The target is a methylase from Gammaproteobacteria, or possibly one domain of it.

Target sequence: MSFPAPAPFSQASENNKFPILDVLKRHLINRSSLLEVGGGTGQHAAFFARHFPDLIWQSSDIASNVKSLNLRLANTKLKNLPLATSLDVNEETWNYGVYDAIFSANCLHIISEDSVINLLRGASKHINNGGVLLVYGPFKYRGKFTTESNAGFDRWLKARDPESGIRDFEWVNELAEEVGFSLIEDNAMPANNQLLAWAKIKREAS

Its site is formed mostly by helices and loops, with aromatic side chains set among polar ones. We approach it with an 81-residue minibinder.

Starting binder: RRRFRLLEISDSESDDEKEGKRKLNRAIEKYNDGDDDSFDADLKEAMAYVDDLKARKGASSPAVRALVFPHFSFFFSAFGF

Structure prediction before any mutation:
């Protein structure tokens, strides 16, 4: 009998989990459902689902990563943590319900700008009114990086994929407002990252 | 995929230099394993550590120079920086 392959591990996800938890405690109290976009190694899903036992934490990733993500999730024995399913944010319809919250960590700087637009549009369609969109990662402000290390990281991303890059906060916030979100928090986080929180408000299309 | 050797860590190095090398080695391991998502996140943490070290000790400090020129700069040059 062979052991299953070990789940992949991210030290960054391990290092940021408590700082992120502190913010999530303010935003996820009394909520019943969350969709995670880009579950990665599953370390966040496994950790946060344990801290919010009345919240169903639905993780998702692109199809090629779902099996790897589920190596970790299958072992948690948490009733509120179903196995992850595939999500391509660029599909016209997402095969998902509507949630009280959406969480995405370290995705916006990897995916293209068009995919960021599609992520925000899709998130708006899949969040209940009064729900929350939570995004963790690096941002720049009015075209300026917050640190030299973020400027260097941006150059690295673009050298590997010219469509990747650290996103401008004002551009992301404008897109979010266009689809009915309103910013409620911009939290400084370790490793020169931010955790942004938007509330979904009912707005007439503009 | 091209594999990179892990950095050797010596007892004679400062604690700051050792920690910077450990962080970069974690990223190199993920790169060698083909785990690009974990690599990106771990590399970013290693780069943030160097930035924090510059703020604490100065950009010209021995530990910063020992990490940046022979290791971080060499690693980036392999990708066309």
């Amino acid at each position: 009998m062979s052991f299953p392959a070990p789940a992949p591990f991210s030290q960054a996800s391990e290092n940021n989990k408590f700082p992120i938890l502190d913010v999530l405690k303010r935003h996820l109290i009394n909520r019943s459902s969350l969709l995670e976009v880009g579950g990665g190694t599953g370390q966040h899903a496994a950790f946060f689902a344990r801290h919010f036992p009345d919240l169903i934490w639905q993780s998702s990733d692109i199809a090629s990563n779902v099996k790897s993500l589920n190596l970790r999730l299958a072992n948690t024995k948490l009733k509120n943590l179903p196995l992850a399913t595939s999500l391509d944010v660029n599909e016209e319809t997402w095969n998902y319900g509507v949630y009280d919250a959406i969480f995405s960590a370290n995705c916006l700087h990897i995916i293209s700008e068009d995919s960021v637009i599609n992520l925000l549009r899709g998130a708006s369609k899949h969040i209940n009114n009064g729900g929350v969109l939570l995004v963790y990662g690096p941002f720049k402000y009015r075209g300026k990086f917050t640190t030299e290390s973020n400027a260097g990281f941006d150059r690295w991303l673009k050298a590997r994929d010219p469509e990747s890059g650290i996103r401008d906060f004002e551009w992301v916030n404008e897109l979010a407002e266009e689809v009915g979100f309103s910013l409620i928090e911009d939290n400084a986080m370790p490793a020169n990252n931010q955790l942004l929180a938007w509330a979904k408000i009912k707005r007439e299309a503009s | 995929r091209r594999r990179f050797r892990l950095l050797e860590i010596s007892d004679s190095e400062s604690d700051d230099e050792k920690e910077g090398k450990r962080k970069l080695n974690r990223a190199i391991e993920k790169y060698n394993d083909g785990d690009d998502d974990s690599f990106d996140a771990d590399l970013k943490e290693a780069m943030a550590y160097v930035d924090d070290l510059k703020a604490r000790k100065g950009a010209s400090s021995p530990a910063v120079r020992a990490l940046v020129f022979p290791h971080f700069s060499f690693f980036f040059s392999a990708f066309g920086f």

Every structure here is computed, and every verdict on binding comes from a prediction about the interface, with nothing measured. Each mutant edits the running best, initially the starting binder.

Problem: Is the mutant with glutamate in place of Asp40 and glutamine in place of Phe76 predicted to improve on the running best?

Solution: No, it is a step backward. In the starting binder, Asp40 lies against the target's Phe153 and forms a salt bridge with its Arg160, while Phe76 rests on its Trp156. The mutant cannot be placed reliably. A longer acid may fit poorly, or a polar amide may be a poor partner for tryptophan.

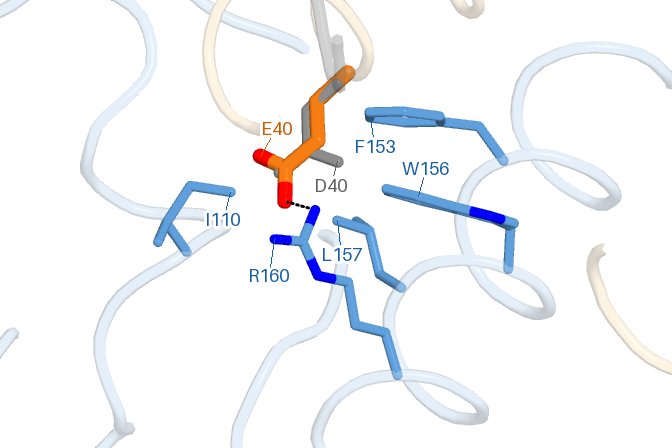
Glutamate (orange) in place of Asp40 (gray), with the target's Phe153, Trp156 and Arg160 in blue. Only one of the repeated predictions is pictured each time, with dashes for its possible hydrogen bonds; the text follows the consensus of the predictions, so the two can differ.

Problem: Do threonine in place of Met47 and methionine in place of Phe76 impair binding?

Solution: Yes, predicted binding is badly impaired. Met47, on the binder's second helix, spans the target's Ser149, Gly152 and Phe153. Short, branched threonine may fail to reach them, and the other edit removes a ring from the target's Trp156. With no dependable structure, we cannot divide the blame.

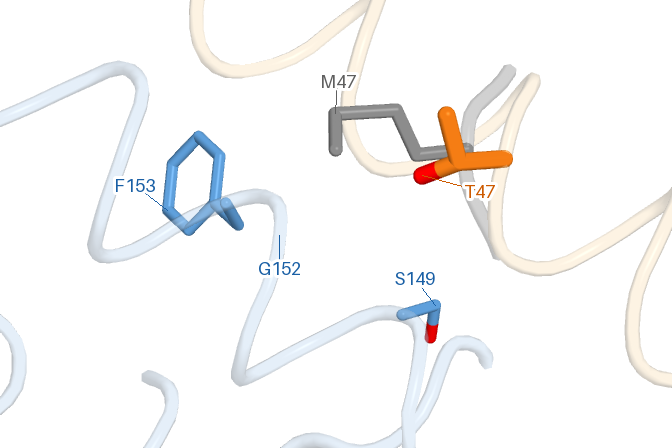
Threonine in place of Met47, near the target's Ser149, Gly152 and Phe153.

Problem: With valine in place of Glu45 and arginine in place of Lys54, should we expect to keep, gain or lose binding?

Solution: Expect to lose binding. Glu45 hydrogen-bonds to the target's Asn15, and Lys54 pairs with its Glu148. The new contacts are uncertain, but arginine keeps the charge while valine's side chain cannot hydrogen-bond, making valine the likelier culprit.

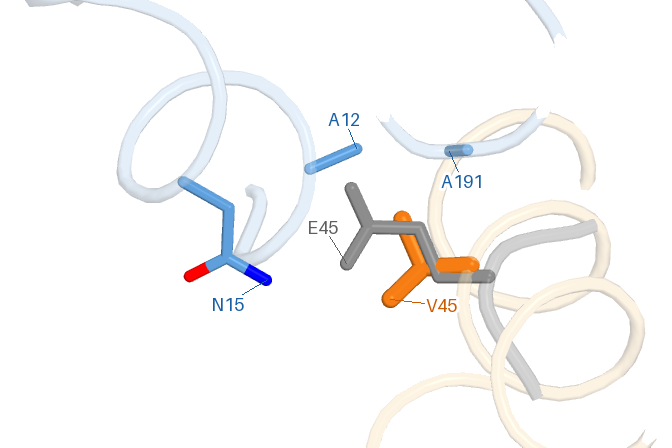
Valine in place of Glu45, near the target's Ala12 and Asn15.

Problem: Does the mutant with leucine in place of Ala41 and glutamate in place of Asp42 show enhanced predicted affinity?

Solution: Yes, greatly enhanced, and it becomes the running best. Ala41 only grazes the target's Ser10 and Ala12, whereas leucine reaches its Asn106. Glutamate keeps aspartate's hydrogen bonds to the target's backbone at Gln11 and Ala12, settles against both residues and adds a bond to Ser10. Extra reach plausibly helps at either position or both.

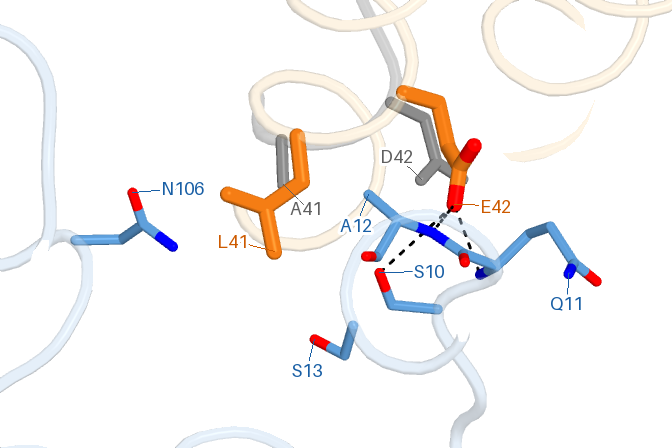
Leucine in place of Ala41 and glutamate in place of Asp42, near the target's Ser10, Gln11, Ala12 and Asn106.

Problem: Would glutamate in place of Leu41 and valine in place of Ala78 be a step backward?

Solution: Yes, modelled binding worsens sharply. Glu41 trades leucine's contact with the target's Asn106 for hydrogen bonds to its Ser10 and Ser13. Meanwhile the binder's Glu42 loses its bond to that same Ser10, and its Phe81 leaves the target's Ala159. Neither residue at position 78 makes lasting target contact, though valine could act indirectly.

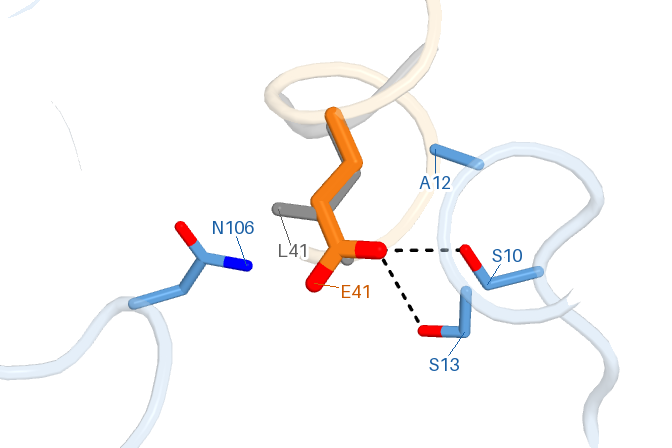
Glutamate in place of Leu41, near the target's Ser10, Ser13 and Asn106.

Problem: Is glutamate in place of Leu41, now with alanine in place of Pro70, predicted to be an improvement?

Solution: No, roughly equal, so neither edit is kept. Glu41 bonds to the target's Ser10, Ser13 and Asn106. Position 70 stays off the interface, yet the binder's Met47, Phe74 and Phe75 gain contact with the target's Trp156 as Phe81 withdraws. Glutamate is thus tolerable in this company, perhaps because removing proline lets the third helix settle differently and compensate.

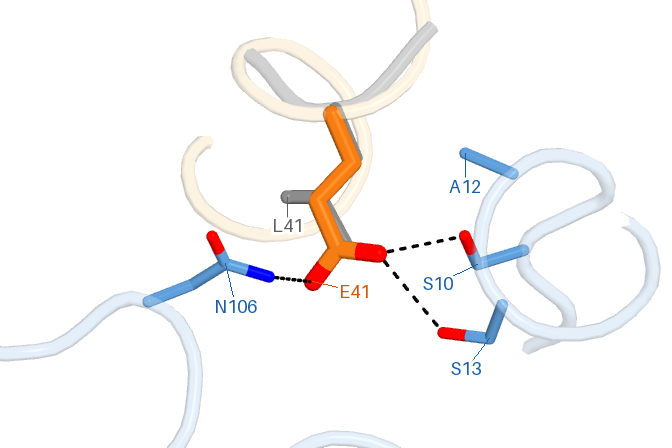
Glutamate in place of Leu41, beside the target's Ser10, Ala12, Ser13 and Asn106.

Problem: Do aspartate in place of Leu41 and serine in place of Glu42 impair binding?

Solution: Yes, computed binding is severely impaired, and no convincing complex emerges. Aspartate lacks the nonpolar surface that leucine lays against the target's Asn106, and serine is probably too short to reproduce glutamate's bonds to the target's Ser10, Gln11 and Ala12.

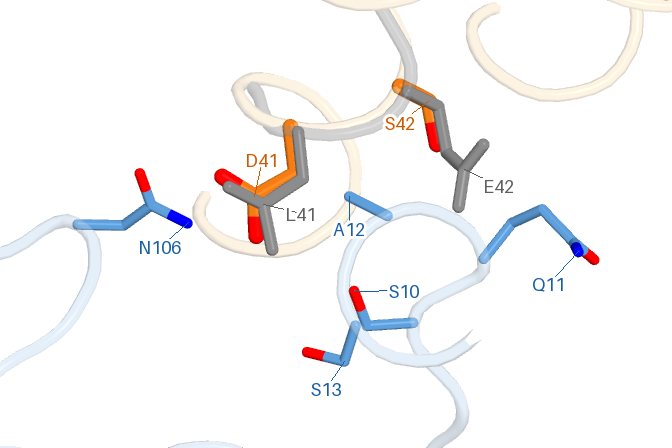
Aspartate in place of Leu41 and serine in place of Glu42, near the target's Ser10, Gln11 and Asn106.

Problem: Will tryptophan in place of Ser38 and tyrosine in place of Glu42 keep, gain or lose binding?

Solution: A large loss is predicted. Ser38 just brushes the target's Phe9, Ser10 and Thr41, and there may be no room for tryptophan. Tyrosine removes the carboxylate that accepts hydrogen bonds from the target's backbone. Both explanations are inferences, since the mutant's placement is unresolved.

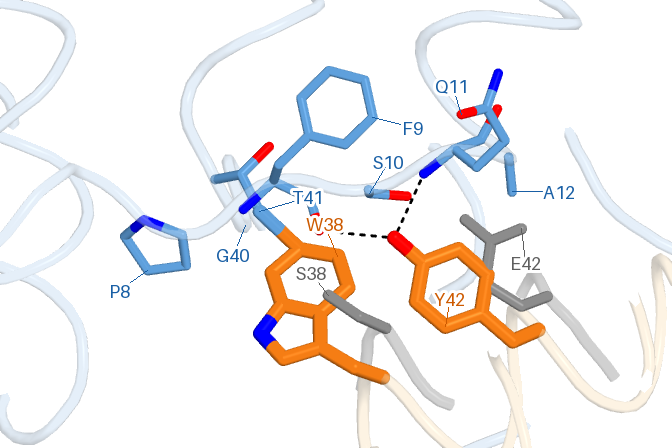
Tryptophan in place of Ser38 and tyrosine in place of Glu42, near the target's Phe9, Ser10, Gln11 and Thr41.

Problem: Do aspartate in place of Lys44 and alanine in place of Glu45 enhance predicted affinity?

Solution: No, it is greatly diminished. Lys44 stretches along the target's Pro138 and Phe153 and hydrogen-bonds to its Asn150, Asn193 and Ala191 backbone. Short, negative aspartate cannot donate such bonds, and alanine cannot replace Glu45's bond to the target's Asn15. Either may explain why no trustworthy arrangement appears.

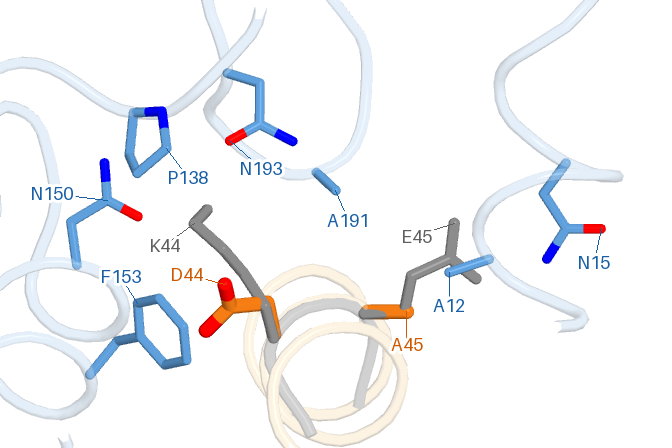
Aspartate in place of Lys44 and alanine in place of Glu45, overlaid on the earlier pose near the target's Asn15, Asn150 and Asn193.

Problem: Would tyrosine in place of Met47 and valine in place of Phe79 set this binder back?

Solution: Yes, predicted binding worsens. Tyrosine retains methionine's contacts with the target's Ser149 and Gly152 but misses Phe153. Valine still meets the target's Trp156, with less surface to offer than phenylalanine. Looser packing on these aromatic residues is a plausible cause.

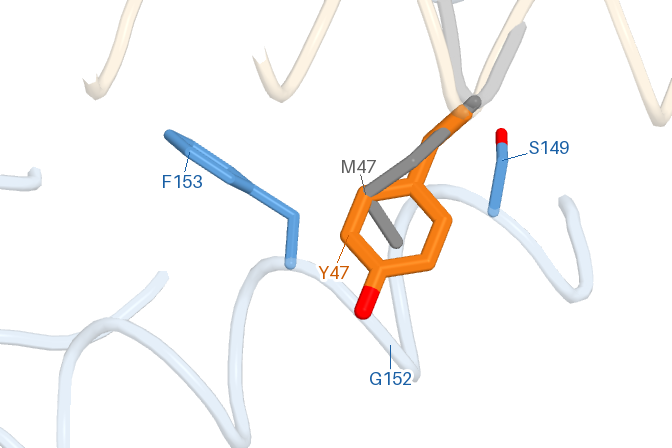
Tyrosine in place of Met47, near the target's Ser149, Gly152 and Phe153.

Problem: Is the mutant with alanine in place of Asp40 and glutamine in place of Phe81 predicted to beat the running best?

Solution: No, it is a long step backward. Alanine touches the target's Phe153 and Trp156 but forfeits aspartate's hydrogen bond to Trp156 and salt bridge to Arg160. Glutamine keeps none of Phe81's contacts with the target's Arg155, Trp156 and Ala159. Charge pairing and nonpolar cover disappear together, and either could matter.

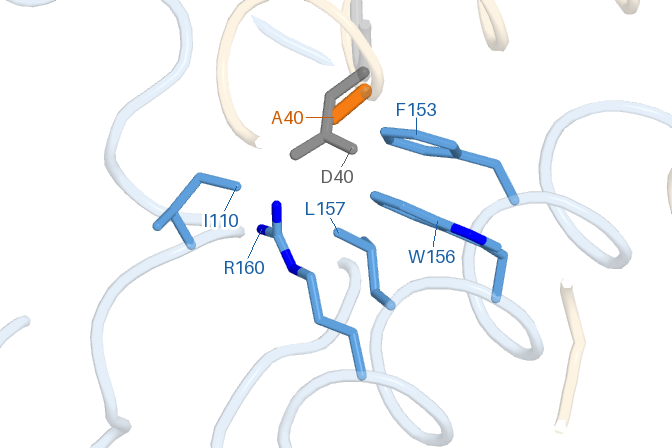
Alanine in place of Asp40, near the target's Phe153, Trp156 and Arg160.

Problem: Do aspartate in place of Lys44 and serine in place of Ala59 impair binding?

Solution: Yes, modelled binding suffers heavily, leaving no credible docked structure. Ala59 sits in a binder loop without steady target contact, so suspicion again falls on losing lysine's bonds to the target's Asn150, Asn193 and backbone.

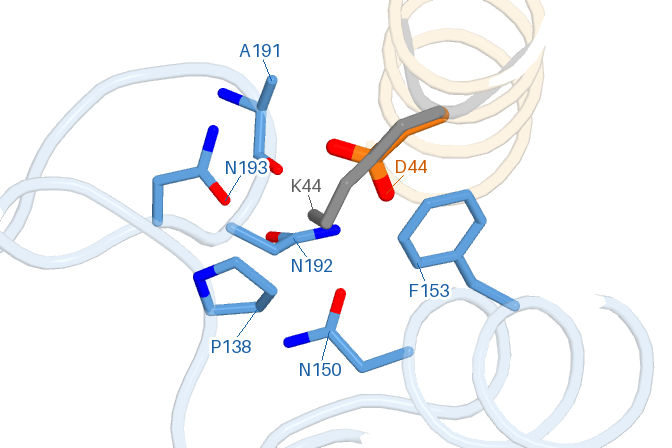
Aspartate in place of Lys44, overlaid on the earlier pose near the target's Asn150, Ala191 and Asn193.

Problem: With aspartate in place of Glu42 and alanine in place of Pro70, do we expect to keep, gain or lose binding?

Solution: We expect a gain, and both edits carry forward. Aspartate retains the bonds to the target's Gln11 and Ala12 backbone but drops the one to Ser10. Ala70 stays off the interface, while the binder's Phe74 and Phe75 take over from Phe81 on the target's Trp156, with Phe75 also reaching its Ala159. The earlier Ala70 mutant shows a similar exchange, suggesting that the gain comes through the third helix.

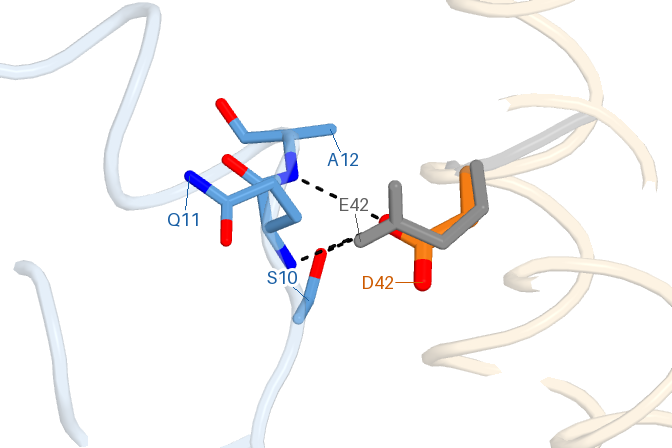
Aspartate in place of Glu42, near the target's Ser10, Gln11 and Ala12.

Problem: Does the mutant with isoleucine in place of Asp36 and glutamine in place of Ala48 show enhanced computed affinity?

Solution: No, it is much diminished. Isoleucine still touches the target's Arg160 but offers no opposite charge. Glutamine stays against the target's Ala191 and adds bonds to its Ser149 and Asn192, yet the binder's Asp42 and Lys44 lose bonds to the target's backbone at Gln11 and Asn192, respectively. Added bulk may nudge the helix out of position.

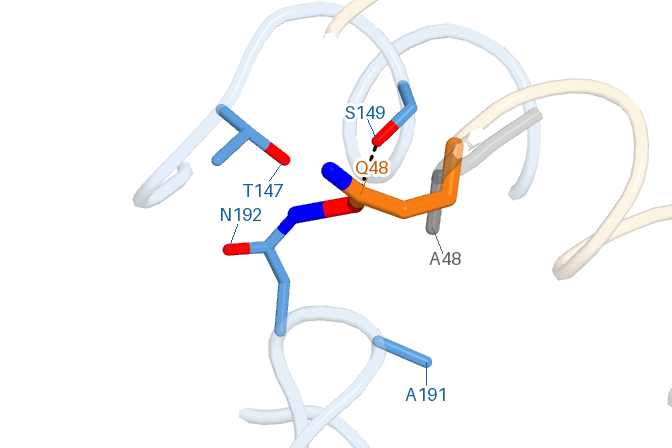
Glutamine in place of Ala48, near the target's Ser149, Ala191 and Asn192.

Problem: Would glutamine in place of Asp51 and methionine in place of Phe79 be a step backward?

Solution: Yes, predicted binding worsens greatly, and the new contacts cannot be trusted. Although Asp51 sits near the target's similarly charged Glu148, it hydrogen-bonds to the side chain and backbone of neighbouring Ser149. Phe79 covers the target's Trp156, Ala159 and Arg160. Disturbing these contacts apparently outweighs any relief from repulsion.

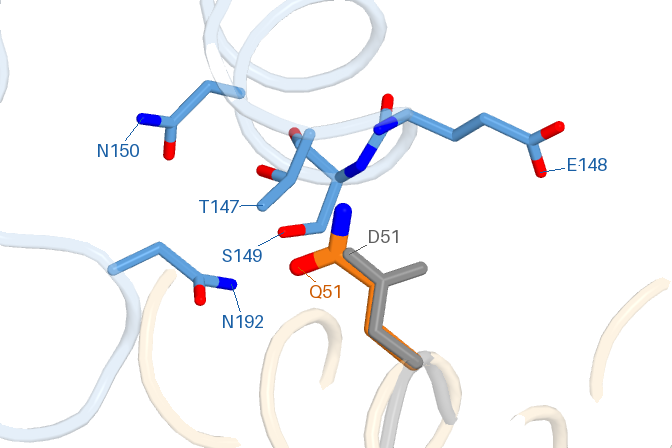
Glutamine in place of Asp51, overlaid on the earlier pose near the target's Glu148 and Ser149.

Problem: Are glutamate in place of Asp42 and leucine in place of Phe74 predicted to improve on the running best?

Solution: Yes, an improvement, and both are kept. Glutamate adds to aspartate's backbone bonds, restoring the hydrogen bond to the target's Ser10 and close contact with its Gln11 and Ala12. Leucine, like phenylalanine, leans on the target's Trp156. The visible gains are glutamate's, but leucine may contribute.

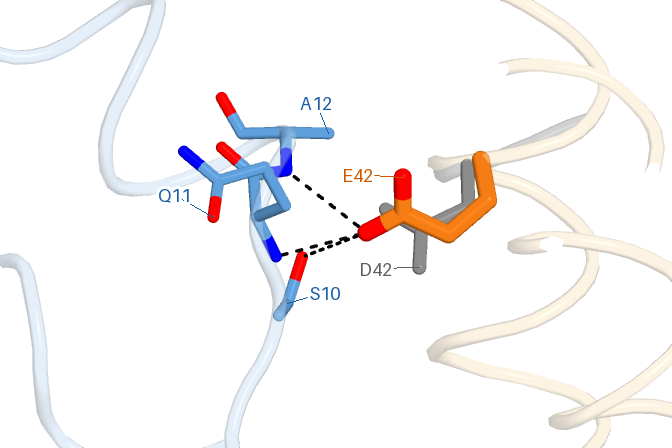
Glutamate in place of Asp42, near the target's Ser10, Gln11 and Ala12.

Problem: Do tyrosine in place of Phe39 and phenylalanine in place of Asp40 impair binding?

Solution: Yes, predicted binding falls steeply. Tyrosine preserves contact with the target's Trp156. Phe40 spreads over the target's Phe153, Trp156, Leu157 and Arg160 but gives up the salt bridge, which passes to the binder's Asp36. The binder's Lys44 loses its bond to the target's Asn192 backbone, and Met47 parts from the target's Ser149, so the new ring may displace the helix.

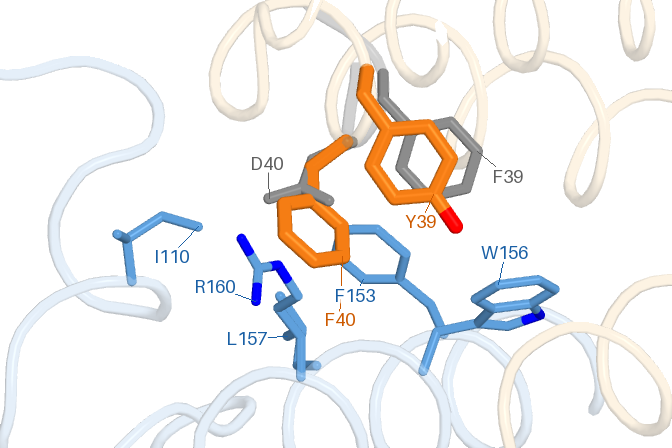
Tyrosine in place of Phe39 and phenylalanine in place of Asp40, near the target's Phe153, Trp156 and Arg160.

Problem: Should alanine in place of Leu41 and leucine in place of His71 keep, gain or lose binding?

Solution: It is expected to lose a great deal. Alanine falls short of the target's Asn106 and merely skims its Ser10 and Ala12. Position 71 has no lasting target contact either way, so losing Leu41 is the likelier cause.

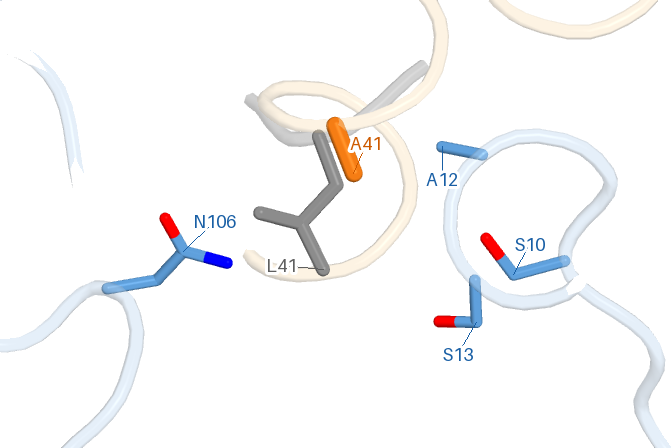
Alanine in place of Leu41, near the target's Ser10, Ala12 and Asn106.

The best design overall has leucine in place of Ala41, glutamate in place of Asp42, alanine in place of Pro70 and leucine in place of Phe74. Its interface is confidently modelled, and its predicted binding is far better than the starting binder's.

Final binder: RRRFRLLEISDSESDDEKEGKRKLNRAIEKYNDGDDDSFDLELKEAMAYVDDLKARKGASSPAVRALVFAHFSLFFSAFGF

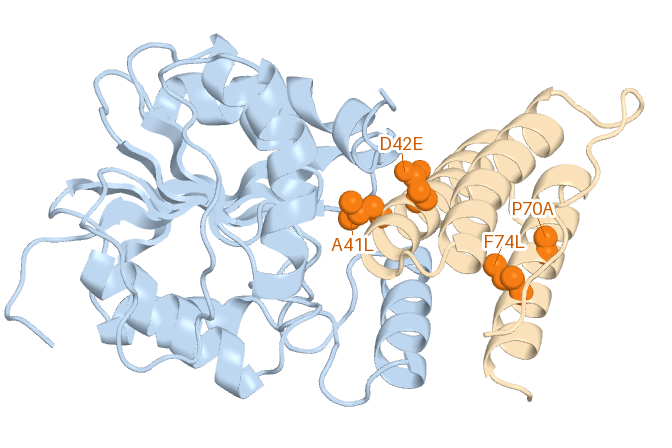
The final complex, with the target pale blue, the binder pale orange and side chains changed from the start as orange spheres.

What, then, does this target want? The predictions favor a second helix that carries the polar contacts: glutamate at 42 for the target's Ser10 to Ala12, lysine at 44 for its Asn150 and Asn193, aspartate at 40 for its Arg160, glutamate at 45 for its Asn15 and aspartate at 51 for its Ser149. Between these, they favor leucine at 41 reaching the target's Asn106, flexible methionine at 47 and small alanine at 48. They also favor nonpolar cover for the target's Trp156 from the binder's Phe39, Leu43, Leu74, Phe75 and Phe79, apparently helped by removing proline at 70.

Because the edits come in pairs, each preference remains an inference. Together they argue against reversing the charge at binder position 44, shrinking 41, adding bulk at 38, 40 or 48, or trading away the rings at 76 and 79. Here, new contacts are no guarantee of better predicted binding, especially when they cost existing hydrogen bonds.